Engineer: The site is a largely nonpolar patch of helices bordered by charged loop residues, so a binder has to cover greasy surface without stranding polar groups away from water. It belongs to a DUF3846 domain-containing protein from Streptomyces.

The target sequence is: MTTEQKNNHALILRTNGEFEIIDWPASGTLETLRTAIGCDYVQAVNISPRLTIWMDEDGTGKHVNHAATMLHVIHADLIGHHHGTAVITSGPDGEGTTQGLTQDDVTGLAAFFLTFTGARIPSQRTK

The starting nanobody is: QVQLVESGGGLVQAGGSLRLSCAASGSTDNINVMGWYRQAPGKERELVAAITLRTGYPYYADSVKGRFTISRDNAKNTVYLQMNSLKPEDTAVYYCAAFDMQSFTTYWGQGTQVTVSS

Computed backbone of the complex, before any changes:
Amino acid sequence: MTTEQKNNHALILRTNGEFEIIDWPASGTLETLRTAIGCDYVQAVNISPRLTIWMDEDGTGKHVNHAATMLHVIHADLIGHHHGTAVITSGPDGEGTTQGLTQDDVTGLAAFFLTFTGARIPSQRTK
Amino acid sequence: QVQLVESGGGLVQAGGSLRLSCAASGSTDNINVMGWYRQAPGKERELVAAITLRTGYPYYADSVKGRFTISRDNAKNTVYLQMNSLKPEDTAVYYCAAFDMQSFTTYWGQGTQVTVSS
């Protein structure tokens, strides 16, 4: 039986090939993004109605994020590359509020990253 | 349903070249990414290269970067792996893989043997 899924997930993509699934909170989403990406100012790119990539607005001095770049160029044209840690969410709703990913969508994206980008889940021995 | 057929494997001397092909057939409208894995005896299967079909954006493992080139021919639903400057450690069965982003399904080929002699 299929139940209606909540939009409460996001996916962090790191330049070292690690990724993780995090909660997309009901509030404080800007601070969630700043903390995950490690920057003061974030920018958003809506690559489809269901996918937004968030990254450091001034991130071009950081390493290339190949996983985020690959995801973008599947859906839309891109000049250049994405840099630094990226966060993936859904797109804005009818009120302009950025939504998190559903469980099905975040699971499918994780499978893609694991299979085709050399990505991996971080070790649990730290933190 | 998607079928992948690899070809181009064989025996080659170190320093030589081979070109692998992988043709996709069946329900291919939503295949977005194709790539190559390899597995040597006693080792785990490892990703070698992948390419996005729409834009041609490639990924390479560090061990093959600068020696291998992945490319695609969308009219034929085919990807190629040009393998230059081959080394004995490149000896493996090479498997094609394809990803359908709509269904989140990975398809695998049967594999083709590459053997690099000293």

Analyst: All structures and outcomes here are model predictions, so experiments might show different effects. Numbering runs sequentially along each chain, not by an antibody scheme. Each candidate is compared with the template, the best design so far.

Engineer: In the binder's CDR3, F104 rests on target G108. What does F104->I do?

Analyst: It is predicted to destabilize the complex, and no reliable pose emerges. A flat ring may fit over glycine's exposed backbone better than a branched chain does.

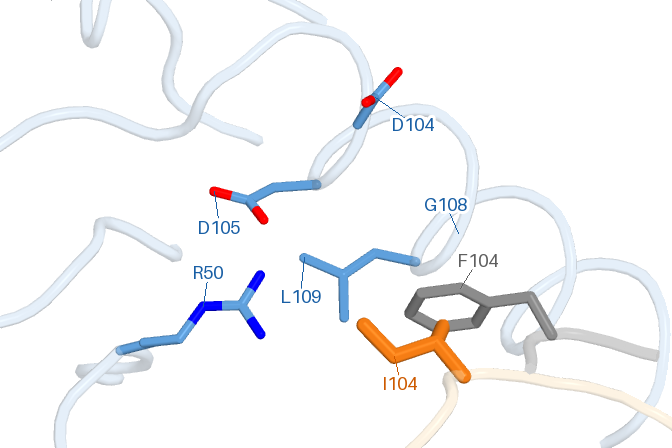
F104->I near target G108 and L109, with the old side chain gray, the new one orange and target residues blue. Each close-up shows one of several predicted models, with close polar atoms joined by dashes; only those that persist from model to model count as bonds in the text.

Engineer: M101, also in CDR3, lies against target I74 and F112. What about M101->L?

Analyst: This mutation is predicted to stabilize the complex and enters the template. Leucine only grazes target I47, L51 and I74, while binder R54 gains a hydrogen bond to the target's H75 backbone. The benefit may come from the loops resettling.

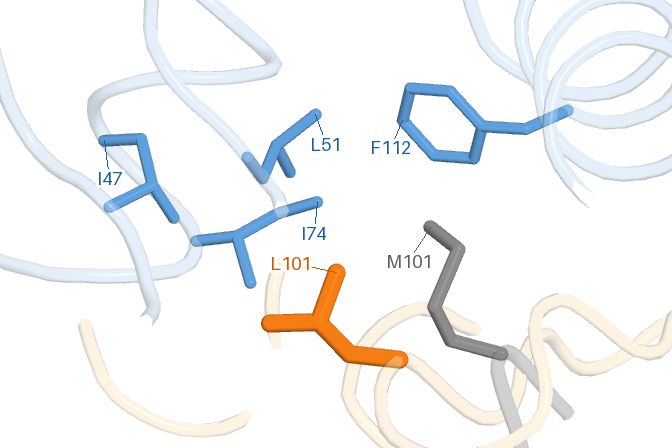
M101->L with target I47, L51, I74 and F112.

Engineer: T52 in CDR2 contacts target M70, V73 and I74. How does T52->K fare?

Analyst: The prediction is strong destabilization, with no dependable pose. A long, charged side chain probably cannot be accommodated against these nonpolar residues.

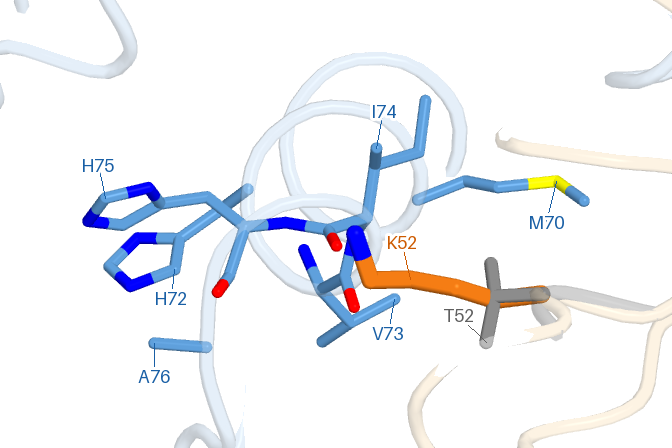
T52->K overlaid on the template's pose, with target M70, V73 and I74.

Engineer: V33 in CDR1 meets target I74, F112 and F116. And V33->I?

Analyst: It is predicted to stabilize the complex, so it carries forward. Isoleucine keeps those partners, and binder N32 gains a hydrogen bond to the target's I74 backbone. The extra carbon plausibly fills the hydrophobic space better.

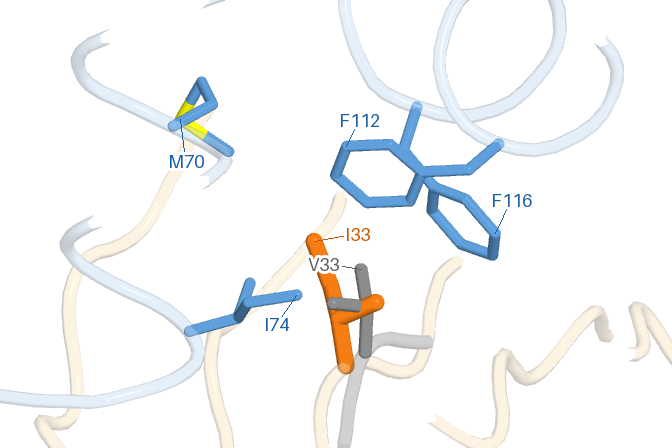
V33->I with target I74, F112 and F116.

Engineer: From that same spot, against the same residues, what does I33->M give?

Analyst: Predicted stability is about unchanged, and isoleucine stays. Methionine also reaches target M70, but binder N32 loses its hydrogen bond, so the effects may cancel.

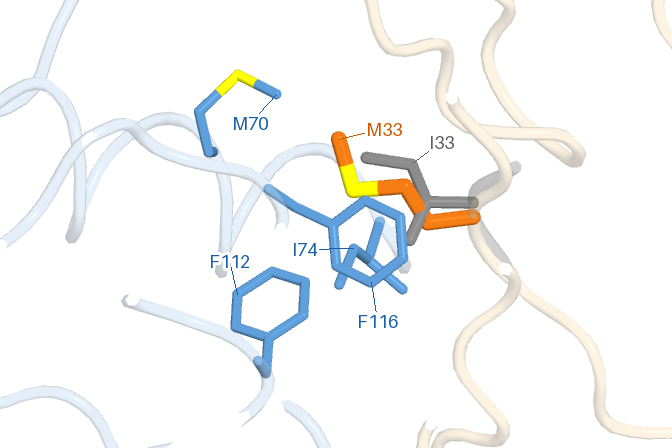
I33->M with target M70, I74, F112 and F116.

Engineer: F104 now spans target R50, L51, D105, G108 and L109. What happens with F104->V?

Analyst: The complex is predicted to be greatly destabilized. Valine no longer reaches target R50 or L51. Together with the isoleucine result, this suggests that the ring's breadth matters.

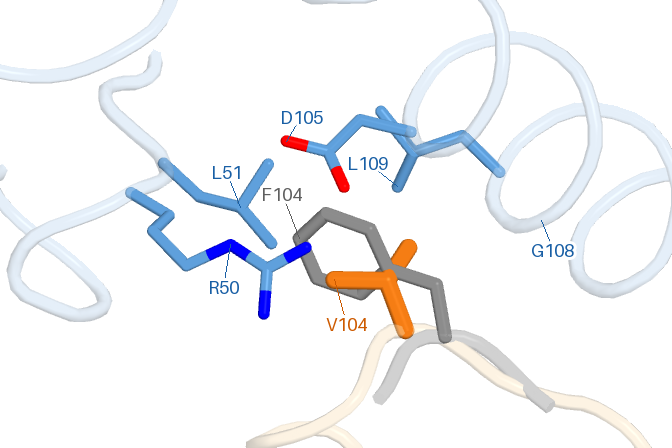
F104->V with target R50, L51, D105, G108 and L109.

Engineer: T52 currently sits against target V73 and I74. What about T52->A?

Analyst: That is predicted to destabilize the complex. Alanine retains target I74 but loses V73. Given the lysine result, the space seems suited to a compact residue somewhat larger than alanine.

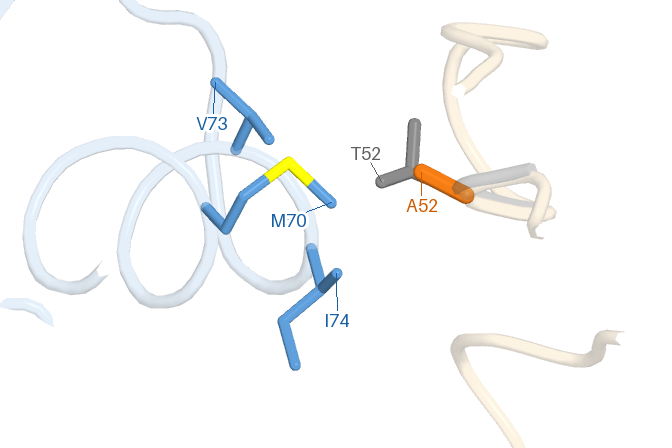
T52->A with target V73 and I74.

Engineer: T55 in CDR2 hydrogen-bonds to the target's V73 backbone and touches its A76 and D77. How does T55->G compare?

Analyst: Little change in stability is predicted, and the template keeps threonine. Glycine just brushes target D77, but binder R54 forms a salt bridge with that aspartate, perhaps compensating.

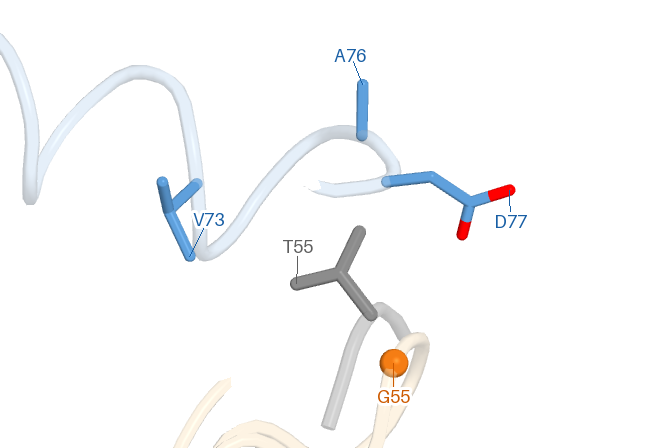
T55->G with target V73, A76 and D77.

Engineer: P58 in CDR2 has no consistent target contact. What comes of P58->I?

Analyst: It is predicted to stabilize the complex greatly and joins the template. Isoleucine only skims target P122 and T126, while binder I33 trades target F112 for M70 and binder T106 meets target T115. These contacts hardly explain the size of the gain. Removing proline's backbone constraint may help.

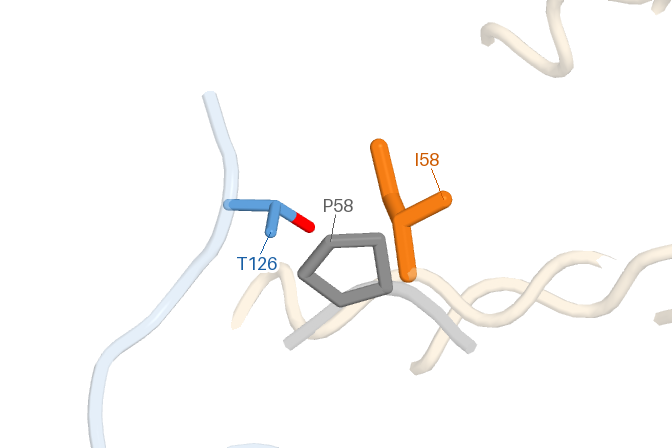
P58->I near target T126.

Engineer: A98 in CDR3 lightly touches target F116. And A98->W?

Analyst: Destabilization is predicted. Tryptophan makes no more than the same glancing contact, so its bulk apparently adds no packing. The contacts leave the penalty itself unexplained.

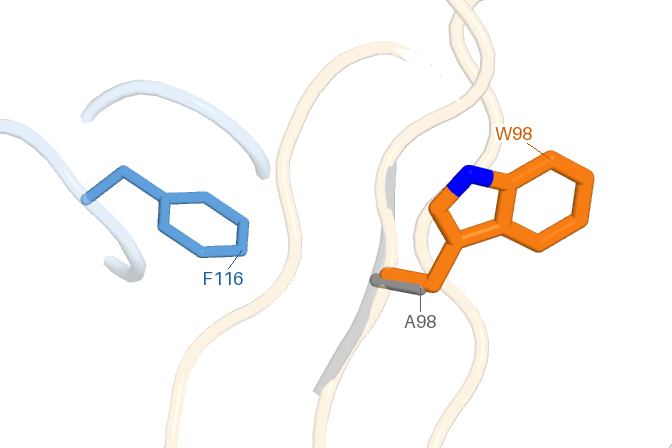
A98->W near target F116.

Engineer: T106 in CDR3 leans on target T115. What does T106->W do?

Analyst: It is predicted to destabilize the complex severely, and the pose becomes uncertain. There is probably too little room for an indole against this helix.

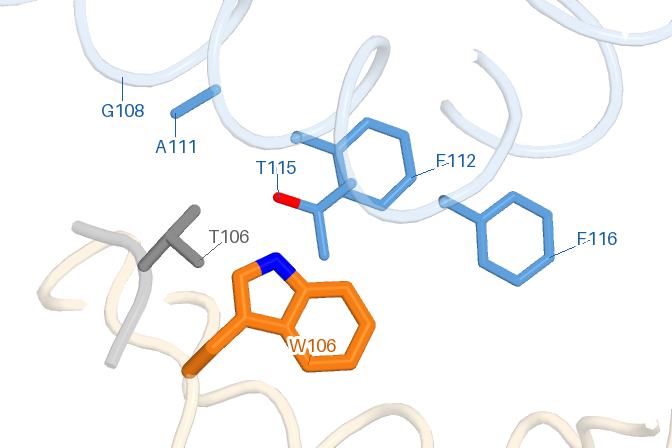
T106->W with target F112, T115 and F116.

Engineer: N32 in CDR1 contacts target I74 and hydrogen-bonds to its backbone. What about N32->H?

Analyst: The predicted effect is roughly neutral, so asparagine remains. Histidine keeps the packing without the hydrogen bond, suggesting that this bond is dispensable.

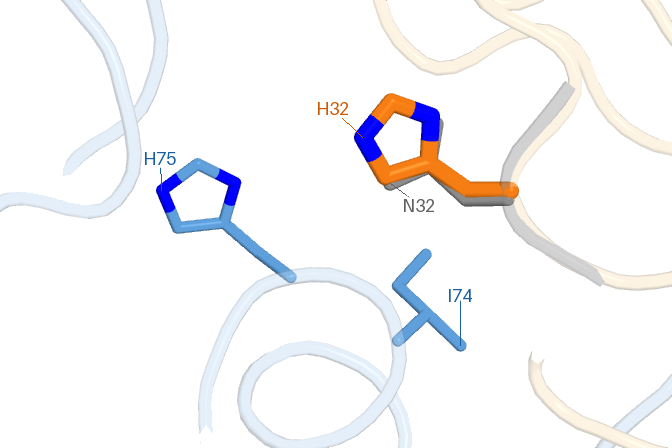
N32->H with target I74 and H75.

Engineer: F99 in CDR3 nestles among target I74, F112 and F116. How does F99->W fare?

Analyst: A large destabilization is predicted. Tryptophan adds contacts with target H75 and L109 and a hydrogen bond to its G108 backbone, but binder T55 loses its bond to target V73. The bigger ring may displace the surrounding interface, so extra contacts need not mean better fit.

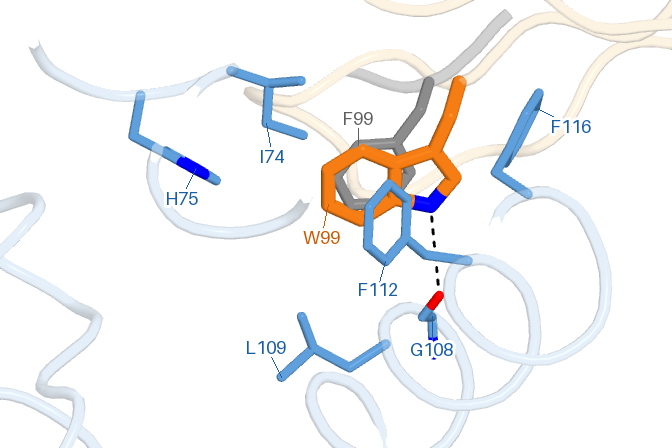
F99->W with target I74, H75, G108, L109, F112 and F116.

Engineer: Back at N32, with its packing and hydrogen bond to target I74, what does N32->P give?

Analyst: The complex is predicted to be strongly destabilized. Proline keeps the packing and loses the bond, but so does histidine. The likelier cause is proline's rigid backbone distorting CDR1.

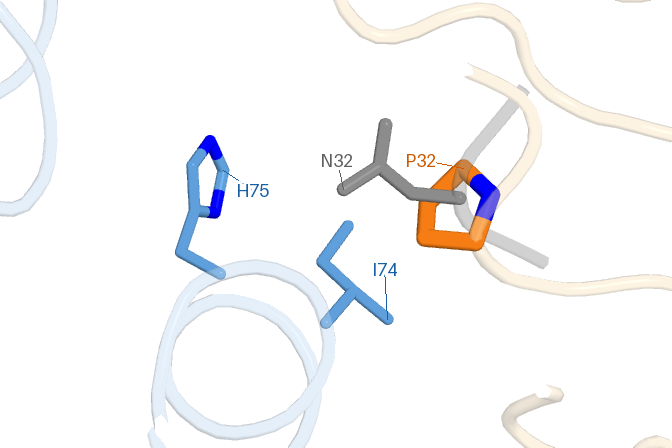
N32->P with target I74 and H75.

Engineer: And T106->S, where the threonine contacts target T115?

Analyst: This is predicted to destabilize the complex. Serine loses target T115 and only grazes A111 and F112. Threonine's methyl group seems to supply useful packing in a space too tight for tryptophan.

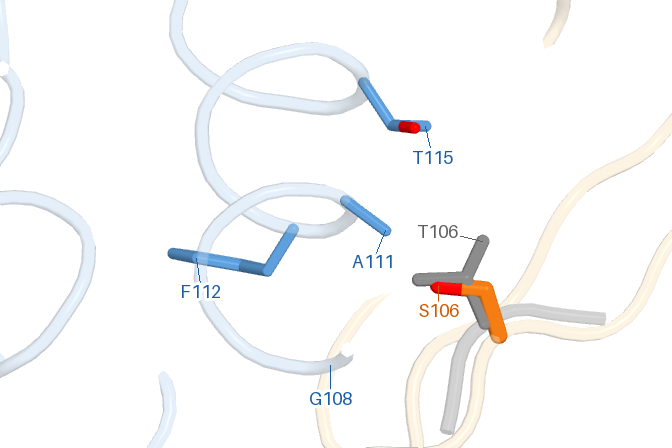
T106->S with target A111, F112 and T115.

Engineer: T55 keeps its contacts with target V73, A76 and D77, and its backbone now bonds to target R125. What about T55->D?

Analyst: It is predicted to destabilize the complex sharply. Those contacts disappear, and the new carboxylate sits near target D77. Since glycine is tolerated, charge repulsion is a likelier cause than the loss of threonine.

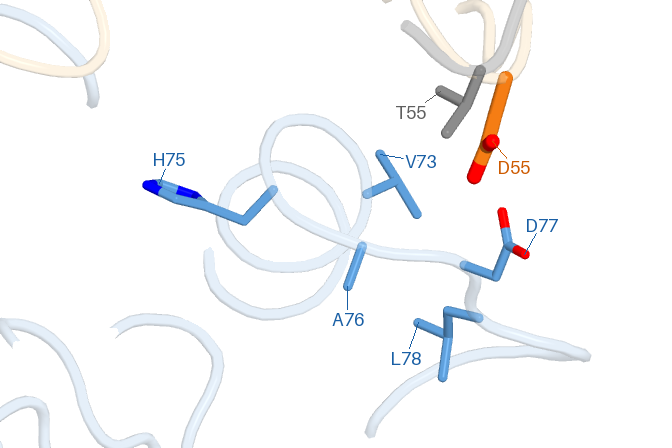
T55->D with target V73, A76 and D77.

Engineer: Y59 in CDR2 lies on target A119. What happens with Y59->A?

Analyst: The prediction is a less stable complex. Alanine makes no lasting contact, and binder Y57 loses a hydrogen bond to the target's L78 backbone. The ring may help seat this edge of the interface.

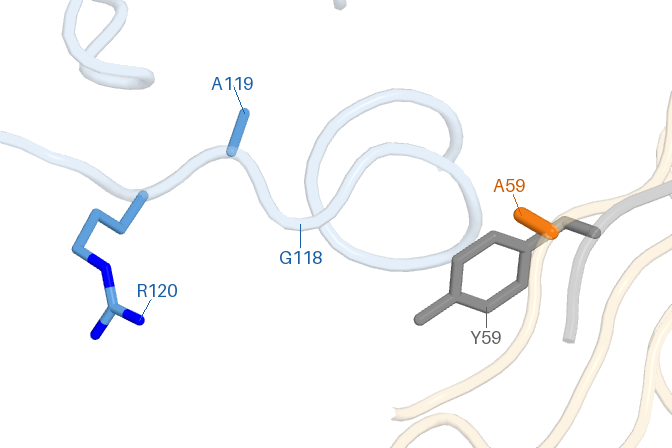
Y59->A near target A119.

Engineer: G56 in CDR2 brushes target R125 and T126. What does G56->S do?

Analyst: It is predicted to stabilize the complex and is kept. Serine hydrogen-bonds to target D77 through both backbone and side chain. Neutral donors suit a carboxylate, which probably outweighs losses elsewhere, including binder Y57's bond to target L78.

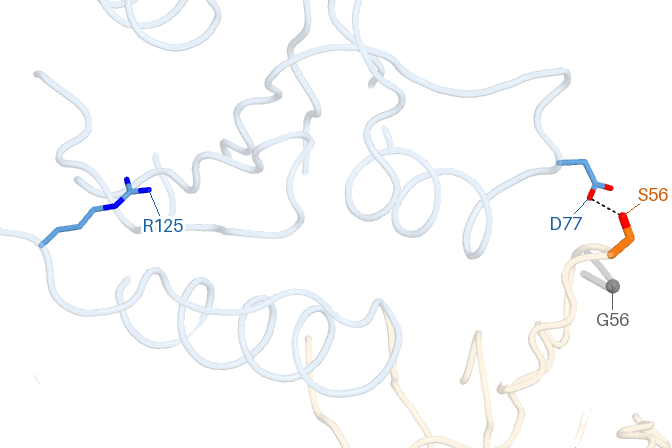
G56->S with target D77 and R125.

Engineer: Which design comes out best overall?

Analyst: The one carrying V33->I/G56->S/P58->I/M101->L. It is predicted to form a far more stable complex than the starting nanobody, with a confidently modelled interface.

Its sequence is: QVQLVESGGGLVQAGGSLRLSCAASGSTDNINIMGWYRQAPGKERELVAAITLRTSYIYYADSVKGRFTISRDNAKNTVYLQMNSLKPEDTAVYYCAAFDLQSFTTYWGQGTQVTVSS

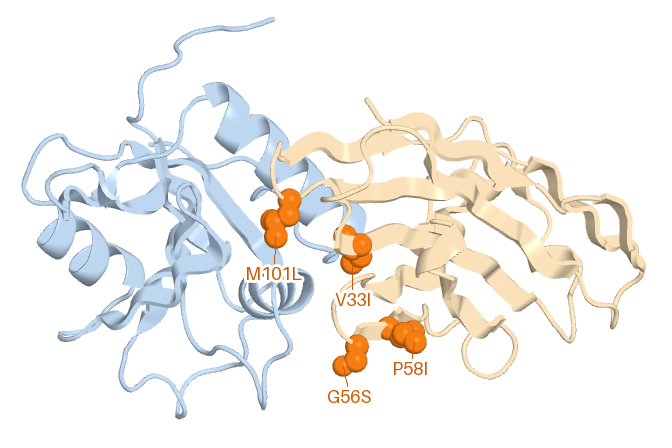
The whole final complex, with the target pale blue, the binder pale orange and side chains that differ from the start as orange spheres.

Engineer: So what does this target want from a binder?

Analyst: The predictions favor closely fitted hydrophobic side chains on target I74, F112 and F116: isoleucine or methionine at binder position 33, phenylalanine at 99 and leucine at 101. Binder F104 covers the patch from target R50 and L51 to G108 and L109, and threonine suits binder positions 52 and 106. Binder Y57 covers target M70 and V73, while framework Y37 and L47 meet target T115 and F116, though these three are not varied here.

At the rim, the predictions favor a neutral hydrogen-bond donor at binder 56 for target D77, isoleucine over proline at 58, and tyrosine over alanine at 59. On the binder, they disfavor negative charge at 55, lysine at 52, proline at 32, tryptophan at 98, 99 or 106, and smaller side chains at 52, 104 or 106.